# A minibinder against NrdR, one side chain at a time

The starting design is an 85-residue minibinder that lays its first strand along a strand of the transcriptional repressor NrdR and rests its sheet against the neighbouring target helices. All structures and binding outcomes here are computed predictions, not experimental measurements.

Target sequence: MQCPRCKHKNSKVLESRTTQEDHAIRRRRECLSCHFRFSTYEQVEILDLSVIKRDGRREPYYFEKLYNGIVKAFEKRPDTEKDIRRFAESIERDIHKKAKGGEVKSSEIGAIVIKRLKRKDPVAYLRFASVYLQFQDIKDFEEAINVFPNYKIQNKKTINN

Starting design: MKLLILTNDKGERLLTIKPDGYNFNYIFPLPPDVSNETIEEVAQFLNSQIANAGSEEEAKEIGDYWQEVGFEELKKAYEEYVKSQ

Predicted complex (target, then binder):
């Protein structure tokens, strides 16, 4: 942790206190070089981000929920579980960059995932987009595939039961 | 049910299925050499299973299962069904 005054890398902890129902630690530190005193805030990263749902409700963000949604999009794709997890981790970094004050909208998470899938896999993109954007009609698929100029419609049919 | 068959410049194809009356959809990478007629027959087989479901939850479970195991398994199940008739 760099000293905010002189940028020396080492400090000593003078005091530690838990906050936020024991999910965070506030520490009072003293720089070992210039003796400047400052506070740091340490949180367990797992639950420190909130997702704002479309109806305004708040729920905790956690990685496994994001990961499981992405895994479903890659069913029968050649990517390994390890590759999919690394991809989800890179998306999580983008989500953290987007978050303001520890909050991110569910719509913003979806947009980030869709943007990354467009460059990764057209099948995974279409699967995720169809759920996230709630496709109602075949025209929504036609519009979505336009982001891939190397794909075209070969056949379109309505089948009655 | 509405379906699209999409193809790319490498000849790889996707089957997109939109069952009537539901908000879920399915996308199947297709094996090379399968005919459009066979694709439509297999899609109709899936549509019949979804249409005969007792609830939206059951319909979704059916579609999710076949997307998970893939088009080849669905085609195989269709062929076995036809044989038993």
């Amino acid at each position: 942790m760099q000293c905010p005054r002189c940028k020396h890398k080492n400090s000593k902890v003078l005091e530690s206190r838990t906050t936020q129902e024991d999910h965070a630690i506030r520490r009072r530190r003293e720089c070992l070089s210039c003796h400047f005193r400052f506070s740091t805030y340490e949180q367990v990263e797992i639950l420190d981000l909130s997702v704002i749902k479309r109806d305004g409700r708040r729920e905790p963000y956690y990685f496994e929920k994001l990961y499981n949604g992405i895994v479903k999009a890659f069913e029968k794709r050649p990517d390994t579980e390890k590759d999919i997890r690394r991809f989800a981790e890179s998306i999580e970094r983008d989500i953290h960059k987007k978050a303001k004050g520890g909050e991110v909208k569910s719509s913003e998470i979806g947009a980030i995932v869709i943007k990354r899938l467009k460059r990764k896999d057209p099948v995974a993109y279409l699967r995720f987009a169809s759920v996230y954007l709630q496709f109602q009609d075949i025209k929504d698929f036609e519009e979505a595939i336009n982001v891939f100029p190397n794909y075209k419609i070969q056949n379109k049919k309505t089948i009655n039961n | 049910m509405k379906l699209l068959i999409l193809t790319n410049d490498k000849g790889e194809r996707l089957l997109t299925i939109k069952p009537d009356g539901y908000n879920f959809n399915y996308i199947f990478p297709l094996p090379p050499d399968v005919s459009n007629e066979t694709i439509e027959e297999v899609a109709q087989f899936l549509n019949s299973q979804i249409a005969n479901a007792g609830s939206e939850e059951e319909a979704k479970e059916i579609g999710d299962y076949w997307q998970e195991v893939g088009f080849e398994e669905l085609k195989k199940a269709y062929e076995e069904y036809v044989k038993s008739q």

Backbone hydrogen bonds tie the binder's Met1 to Asp9 segment to the target's Asn150 to Ile159, with the chains running in opposite directions. Binder Leu4, Leu6, Leu14 and Ile27 cover a hydrophobic surface that includes target Val123, Leu126, Ile138, Phe141 and Ile145. The binder's first helix flanks the paired strands, and its second approaches target Lys76 and Arg127. Each variant is made from, and compared with, the best design so far, called the template.

## The paired strands and the sheet face

N36R, in the binder's first helix, makes no appreciable difference to predicted binding. Asn36 only grazes target Gln154 and Asn155, whereas the longer arginine lies against Asn155. This peripheral contact seems to be worth little, and the starting design remains the template.

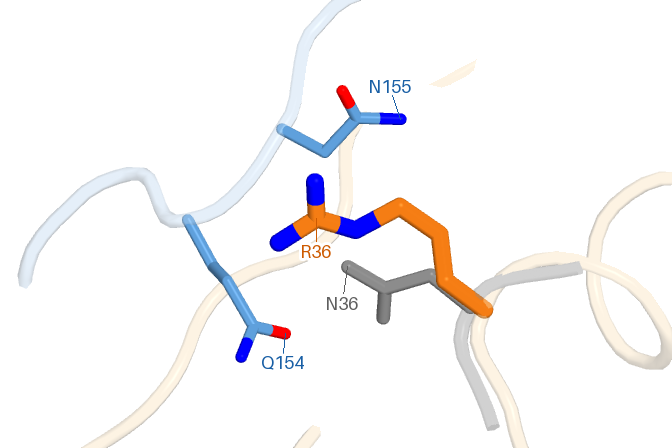
N36R beside target Gln154 and Asn155, with the old side chain in gray, the new one in orange and target residues in blue. The close-ups each come from a single predicted structure, whose polar contacts are dashed; a bond that most other predictions lack is treated as absent in the text.

The model suggests that L4Y and E40D together leave affinity far lower than before. In the template, first-strand Leu4 nestles among target Ile138, Glu142, Ile153 and Lys156, while first-helix Glu40 hydrogen-bonds to target Asn155 and forms a salt bridge with Lys157. The variant has no reliable placement. Tyrosine may be too bulky, or aspartate too short, but the two effects cannot be separated.

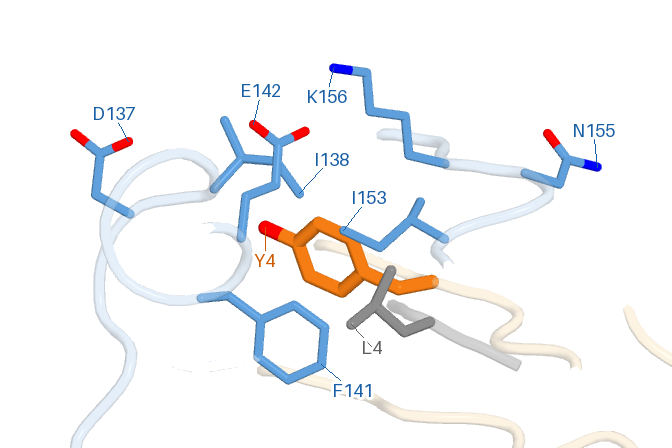
L4Y among target Ile138, Phe141, Glu142, Ile153 and Lys156.

Under I27E, predicted binding is far worse. Ile27, on the binder's third strand, sits against target Leu126, Arg127 and Phe141, and its backbone hydrogen-bonds to Arg127. The glutamate variant cannot be positioned with confidence. Burying a carboxylate beside leucine and phenylalanine probably costs more than the nearby arginine could repay.

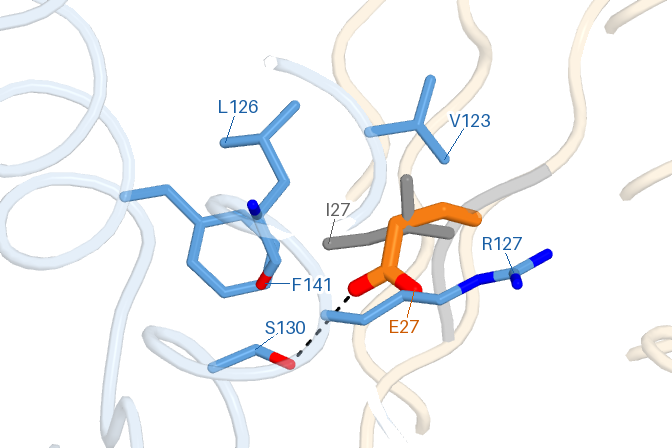
I27E with target Val123, Leu126, Arg127, Ser130 and Phe141.

## Around target Arg127

Relative to the template, Q67N weakens the modelled association. Gln67 leans on target Arg127 from the binder's second helix, and there is no trustworthy arrangement from which to read the new contacts. Asparagine is shorter and less suited to helices, so the cost may lie partly within the binder itself.

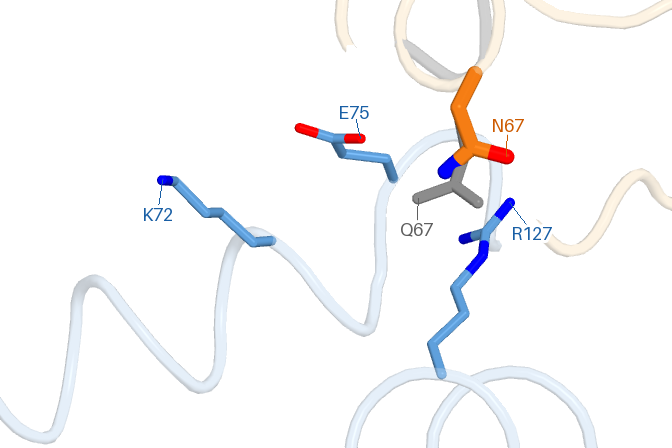
Q67N laid onto the template's pose, near target Lys72, Glu75 and Arg127.

The I27R variant is predicted to bind far worse. It replaces the isoleucine that covers target Leu126 and Phe141 with a long cation beside target Arg127, and no dependable complex emerges. Since both charges fare badly here, the likely requirement is a compact hydrophobic side chain.

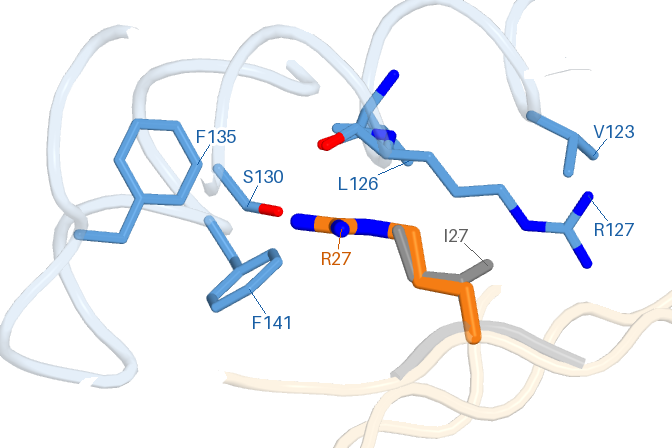
I27R laid onto the template's pose, near target Leu126, Arg127, Phe135 and Phe141.

## The rim

N23S, in a binder loop, leaves predicted binding essentially unchanged. Asn23 brushes target Phe135 and Gln136, and serine brushes only Phe135. Neither small polar residue appears to contribute much, so the template stays.

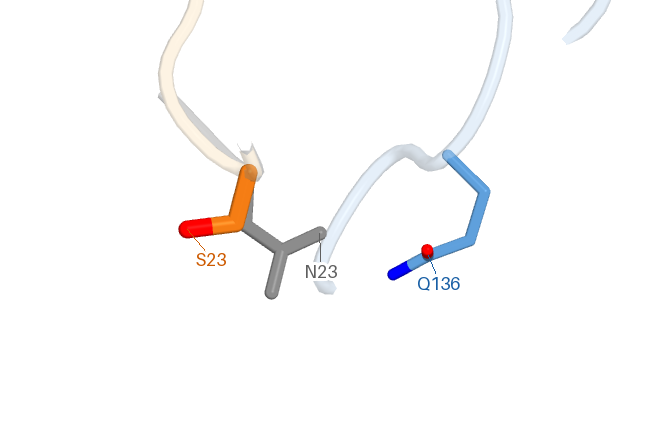
N23S next to target Gln136.

The model suggests that S48N leaves affinity about where it was. From the binder's first helix, serine and asparagine alike make only glancing contact with Asn161, the last residue of the target chain. The mutation is not kept.

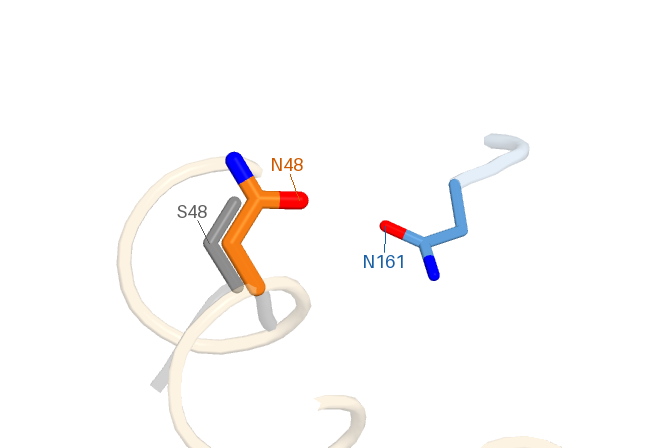
S48N next to target Asn161.

## The first two strands and their surroundings

Under T7F, computed binding is worse. Binder Thr7 pairs its backbone with target Lys152 and rests against Lys152 and Gln154. How the variant sits is uncertain, but a rigid aromatic ring may be a poor match for these flexible, polar neighbours.

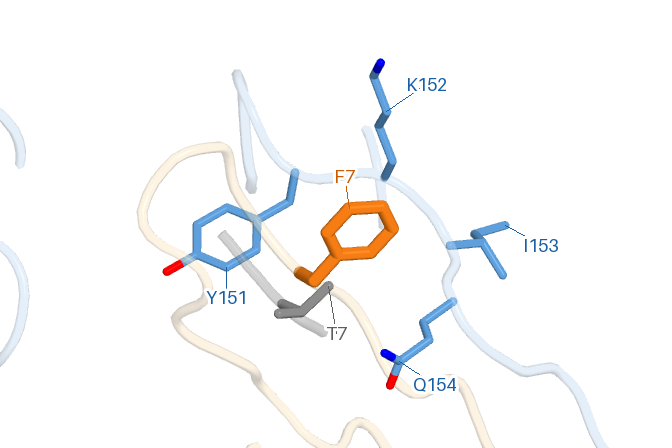
T7F opposite target Tyr151, Lys152, Ile153 and Gln154.

Relative to the template, L3I with L14I greatly strengthens the predicted association. Ile3 does what Leu3 does, pairing its backbone with target Lys157 and touching Lys157 and Ile159. On the second strand, Ile14 retains leucine's contacts with target Val123 and Tyr151 and adds Pro122 and Leu126. Elsewhere, binder Leu4 now meets target Phe141, and binder Pro29 meets target Arg77.

Isoleucine branches at its β-carbon and favours strand geometry, so it may steady the sheet as well as fit the hydrophobic surface better. The contacts change more at position 14, but neither mutation is tested alone. Both are carried into the new template.

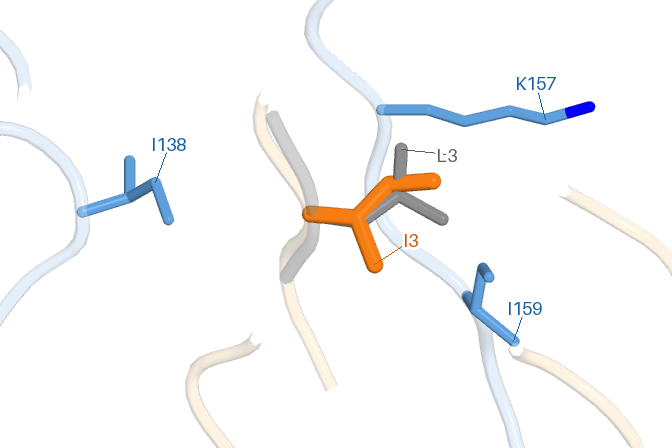
L3I with target Ile138, Lys157 and Ile159.

The T16L variant is expected to bind about as well as this template. Second-strand Thr16 touches target Phe141, and leucine reaches Ile138 too. Meanwhile, binder Lys18 loses its contacts with target Phe135 and Gln136, which may cancel the gain. Threonine stays.

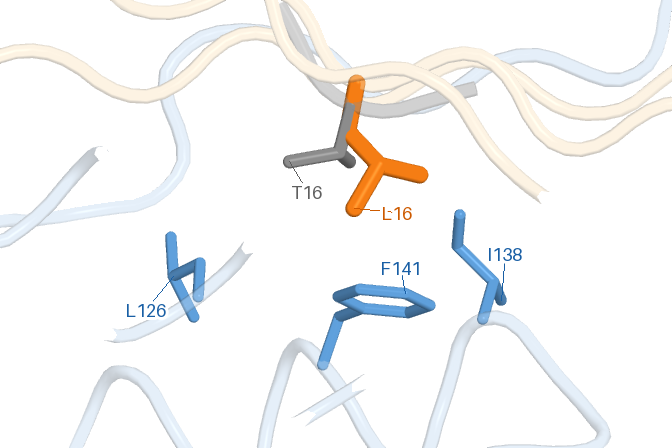
T16L facing target Leu126, Ile138 and Phe141.

N8W makes the design bind far worse in the model. Asn8, at the end of the binder's first strand, lies against target Asn150 and Tyr151 and hydrogen-bonds to the latter. Tryptophan touches Pro122 and Tyr151 but gives up that bond, and binder Ile14 also loses contact with Tyr151. New polar contacts elsewhere do not compensate. The large ring probably disrupts a corner suited to a small hydrogen-bonding residue.

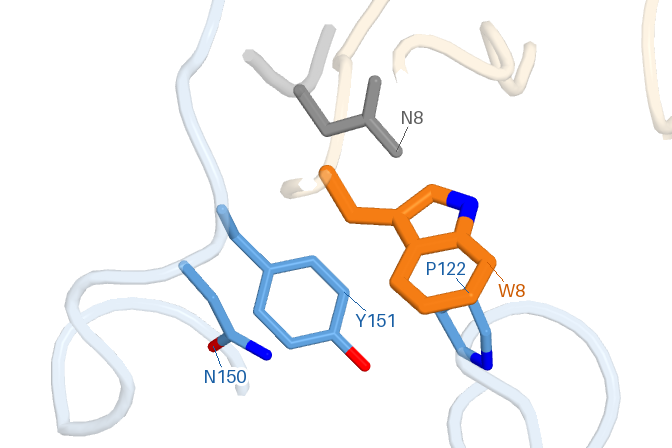
N8W with target Pro122, Asn150 and Tyr151.

The model suggests that T7Q leaves affinity much as it was, and the template is unchanged. Glutamine preserves both the backbone bond to target Lys152 and the contact with Gln154. Taken with T7F, this implies that position 7 accepts extra length if the side chain is flexible and polar.

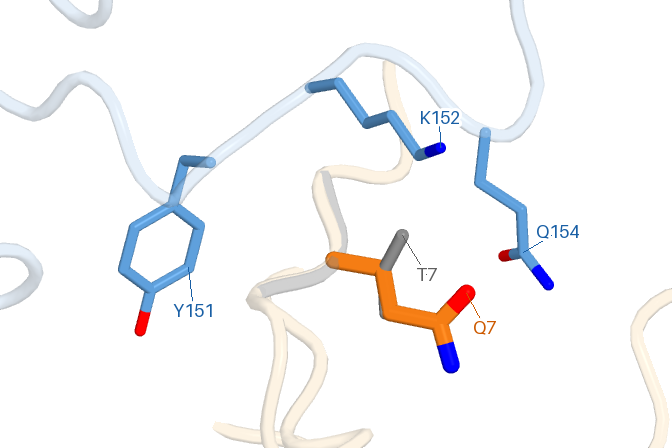
T7Q opposite target Tyr151, Lys152 and Gln154.

Under I3R, predicted binding is worse. Arginine keeps isoleucine's contacts with target Lys157 and Ile159 and adds a hydrogen bond to Asn155, but binder Glu40 loses its own bond to that residue. One polar interaction is merely traded for another, and a positive charge beside target Lys157 may be less welcome than a nonpolar branch.

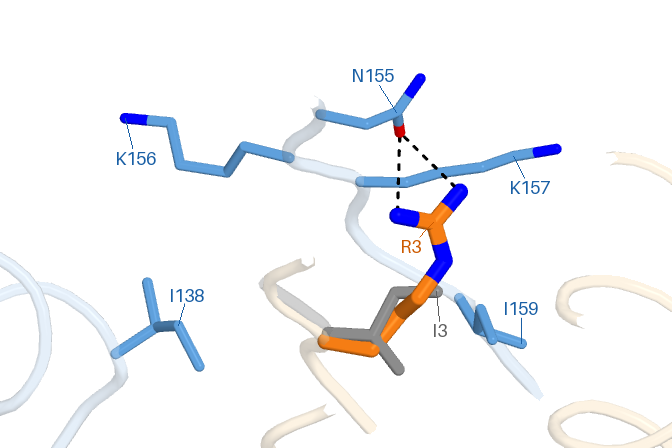
I3R near target Asn155, Lys157 and Ile159.

Relative to the template, N36D hardly alters the computed association and is not adopted. Aspartate turns a marginal approach to target Gln154 into a hydrogen bond. Such a bond probably competes with water, which would help explain why neutral, positive and negative residues all perform similarly at binder position 36.

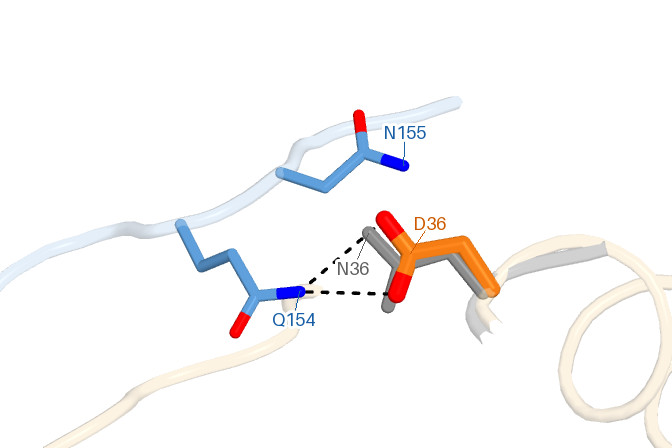
N36D beside target Gln154 and Asn155.

## The second helix

The E68K variant is predicted to bind better. Binder Glu68 lies against target Glu75, bringing like charges together. Lysine keeps the contact with the opposite charge. No salt bridge is modelled between them, so relief of repulsion is the likelier explanation. This variant becomes the template.

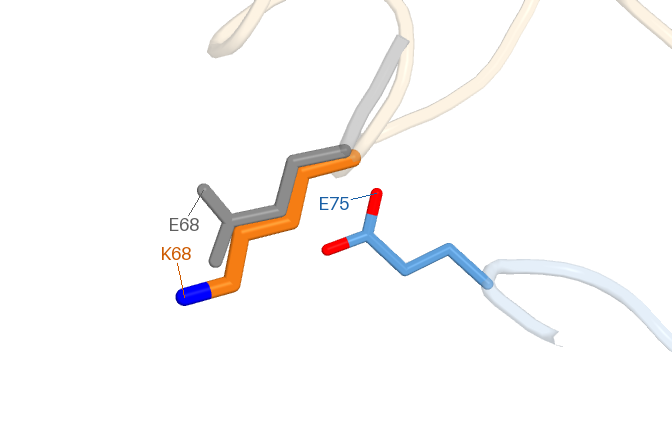
E68K facing target Glu75.

Q67M and K68R together make little difference to predicted binding. Methionine only skims target Glu75, Lys76 and Arg127, where glutamine rests on Arg127, while Arg68 touches Glu75 as lysine does. Both new residues suit a helix and position 68 stays positive, which may be why the pair is tolerated. The template keeps Gln67 and Lys68.

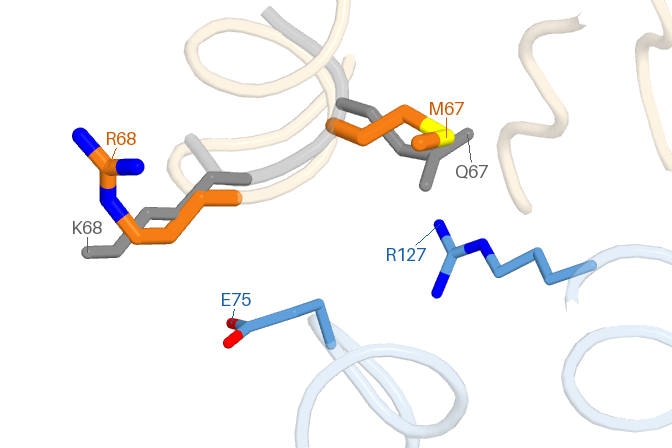
Q67M and K68R with target Glu75 and Arg127.

## Around target Ile138 and Phe141

The model suggests that K18M leaves affinity higher than before. In the template, second-strand Lys18 touches only target Gln136. Methionine instead settles against Asp137, Ile138 and Phe141, and its flexible, uncharged chain plausibly extends the hydrophobic interface. The gain comes despite binder Leu4 losing contact with target Glu142 and Lys156, and binder Glu40 losing its bond to target Asn155. The mutation is kept.

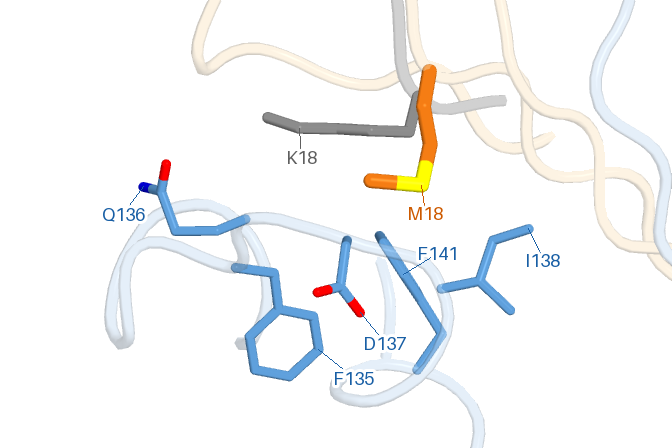
K18M among target Phe135, Gln136, Asp137, Ile138 and Phe141.

## The whole interface

The best design overall carries L3I, L14I, K18M and E68K. It is predicted to bind far better than the starting design, with a confidently modelled interface.

Final design: MKILILTNDKGERILTIMPDGYNFNYIFPLPPDVSNETIEEVAQFLNSQIANAGSEEEAKEIGDYWQKVGFEELKKAYEEYVKSQ

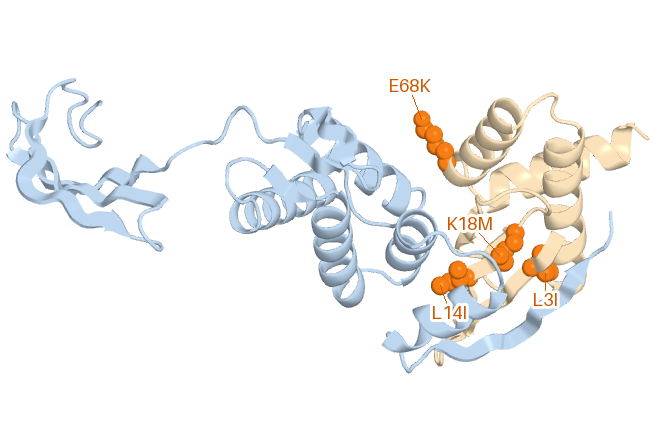
The final complex, with NrdR in pale blue, the binder in pale orange and the side chains that differ from the start as orange spheres.

The predictions favour a binder that pairs a strand with target Asn150 to Ile159 and covers the adjacent helices with aliphatic side chains. Binder Leu4, Leu6 and Ile27 form that cover, improved by isoleucine at positions 3 and 14, tested as a pair, and by methionine at 18. Around this core, the preferred residues are a small hydrogen-bonding asparagine at 8 for target Tyr151, a polar side chain at 7, and a positive one at 68 opposite target Glu75.

They disfavour either charge at binder position 27, arginine at 3, aromatic bulk at 7 or 8, asparagine at 67, and tyrosine at 4 combined with aspartate at 40. At the peripheral positions 23, 36 and 48, the polar substitutions tried leave predicted binding about the same, even when they add a contact.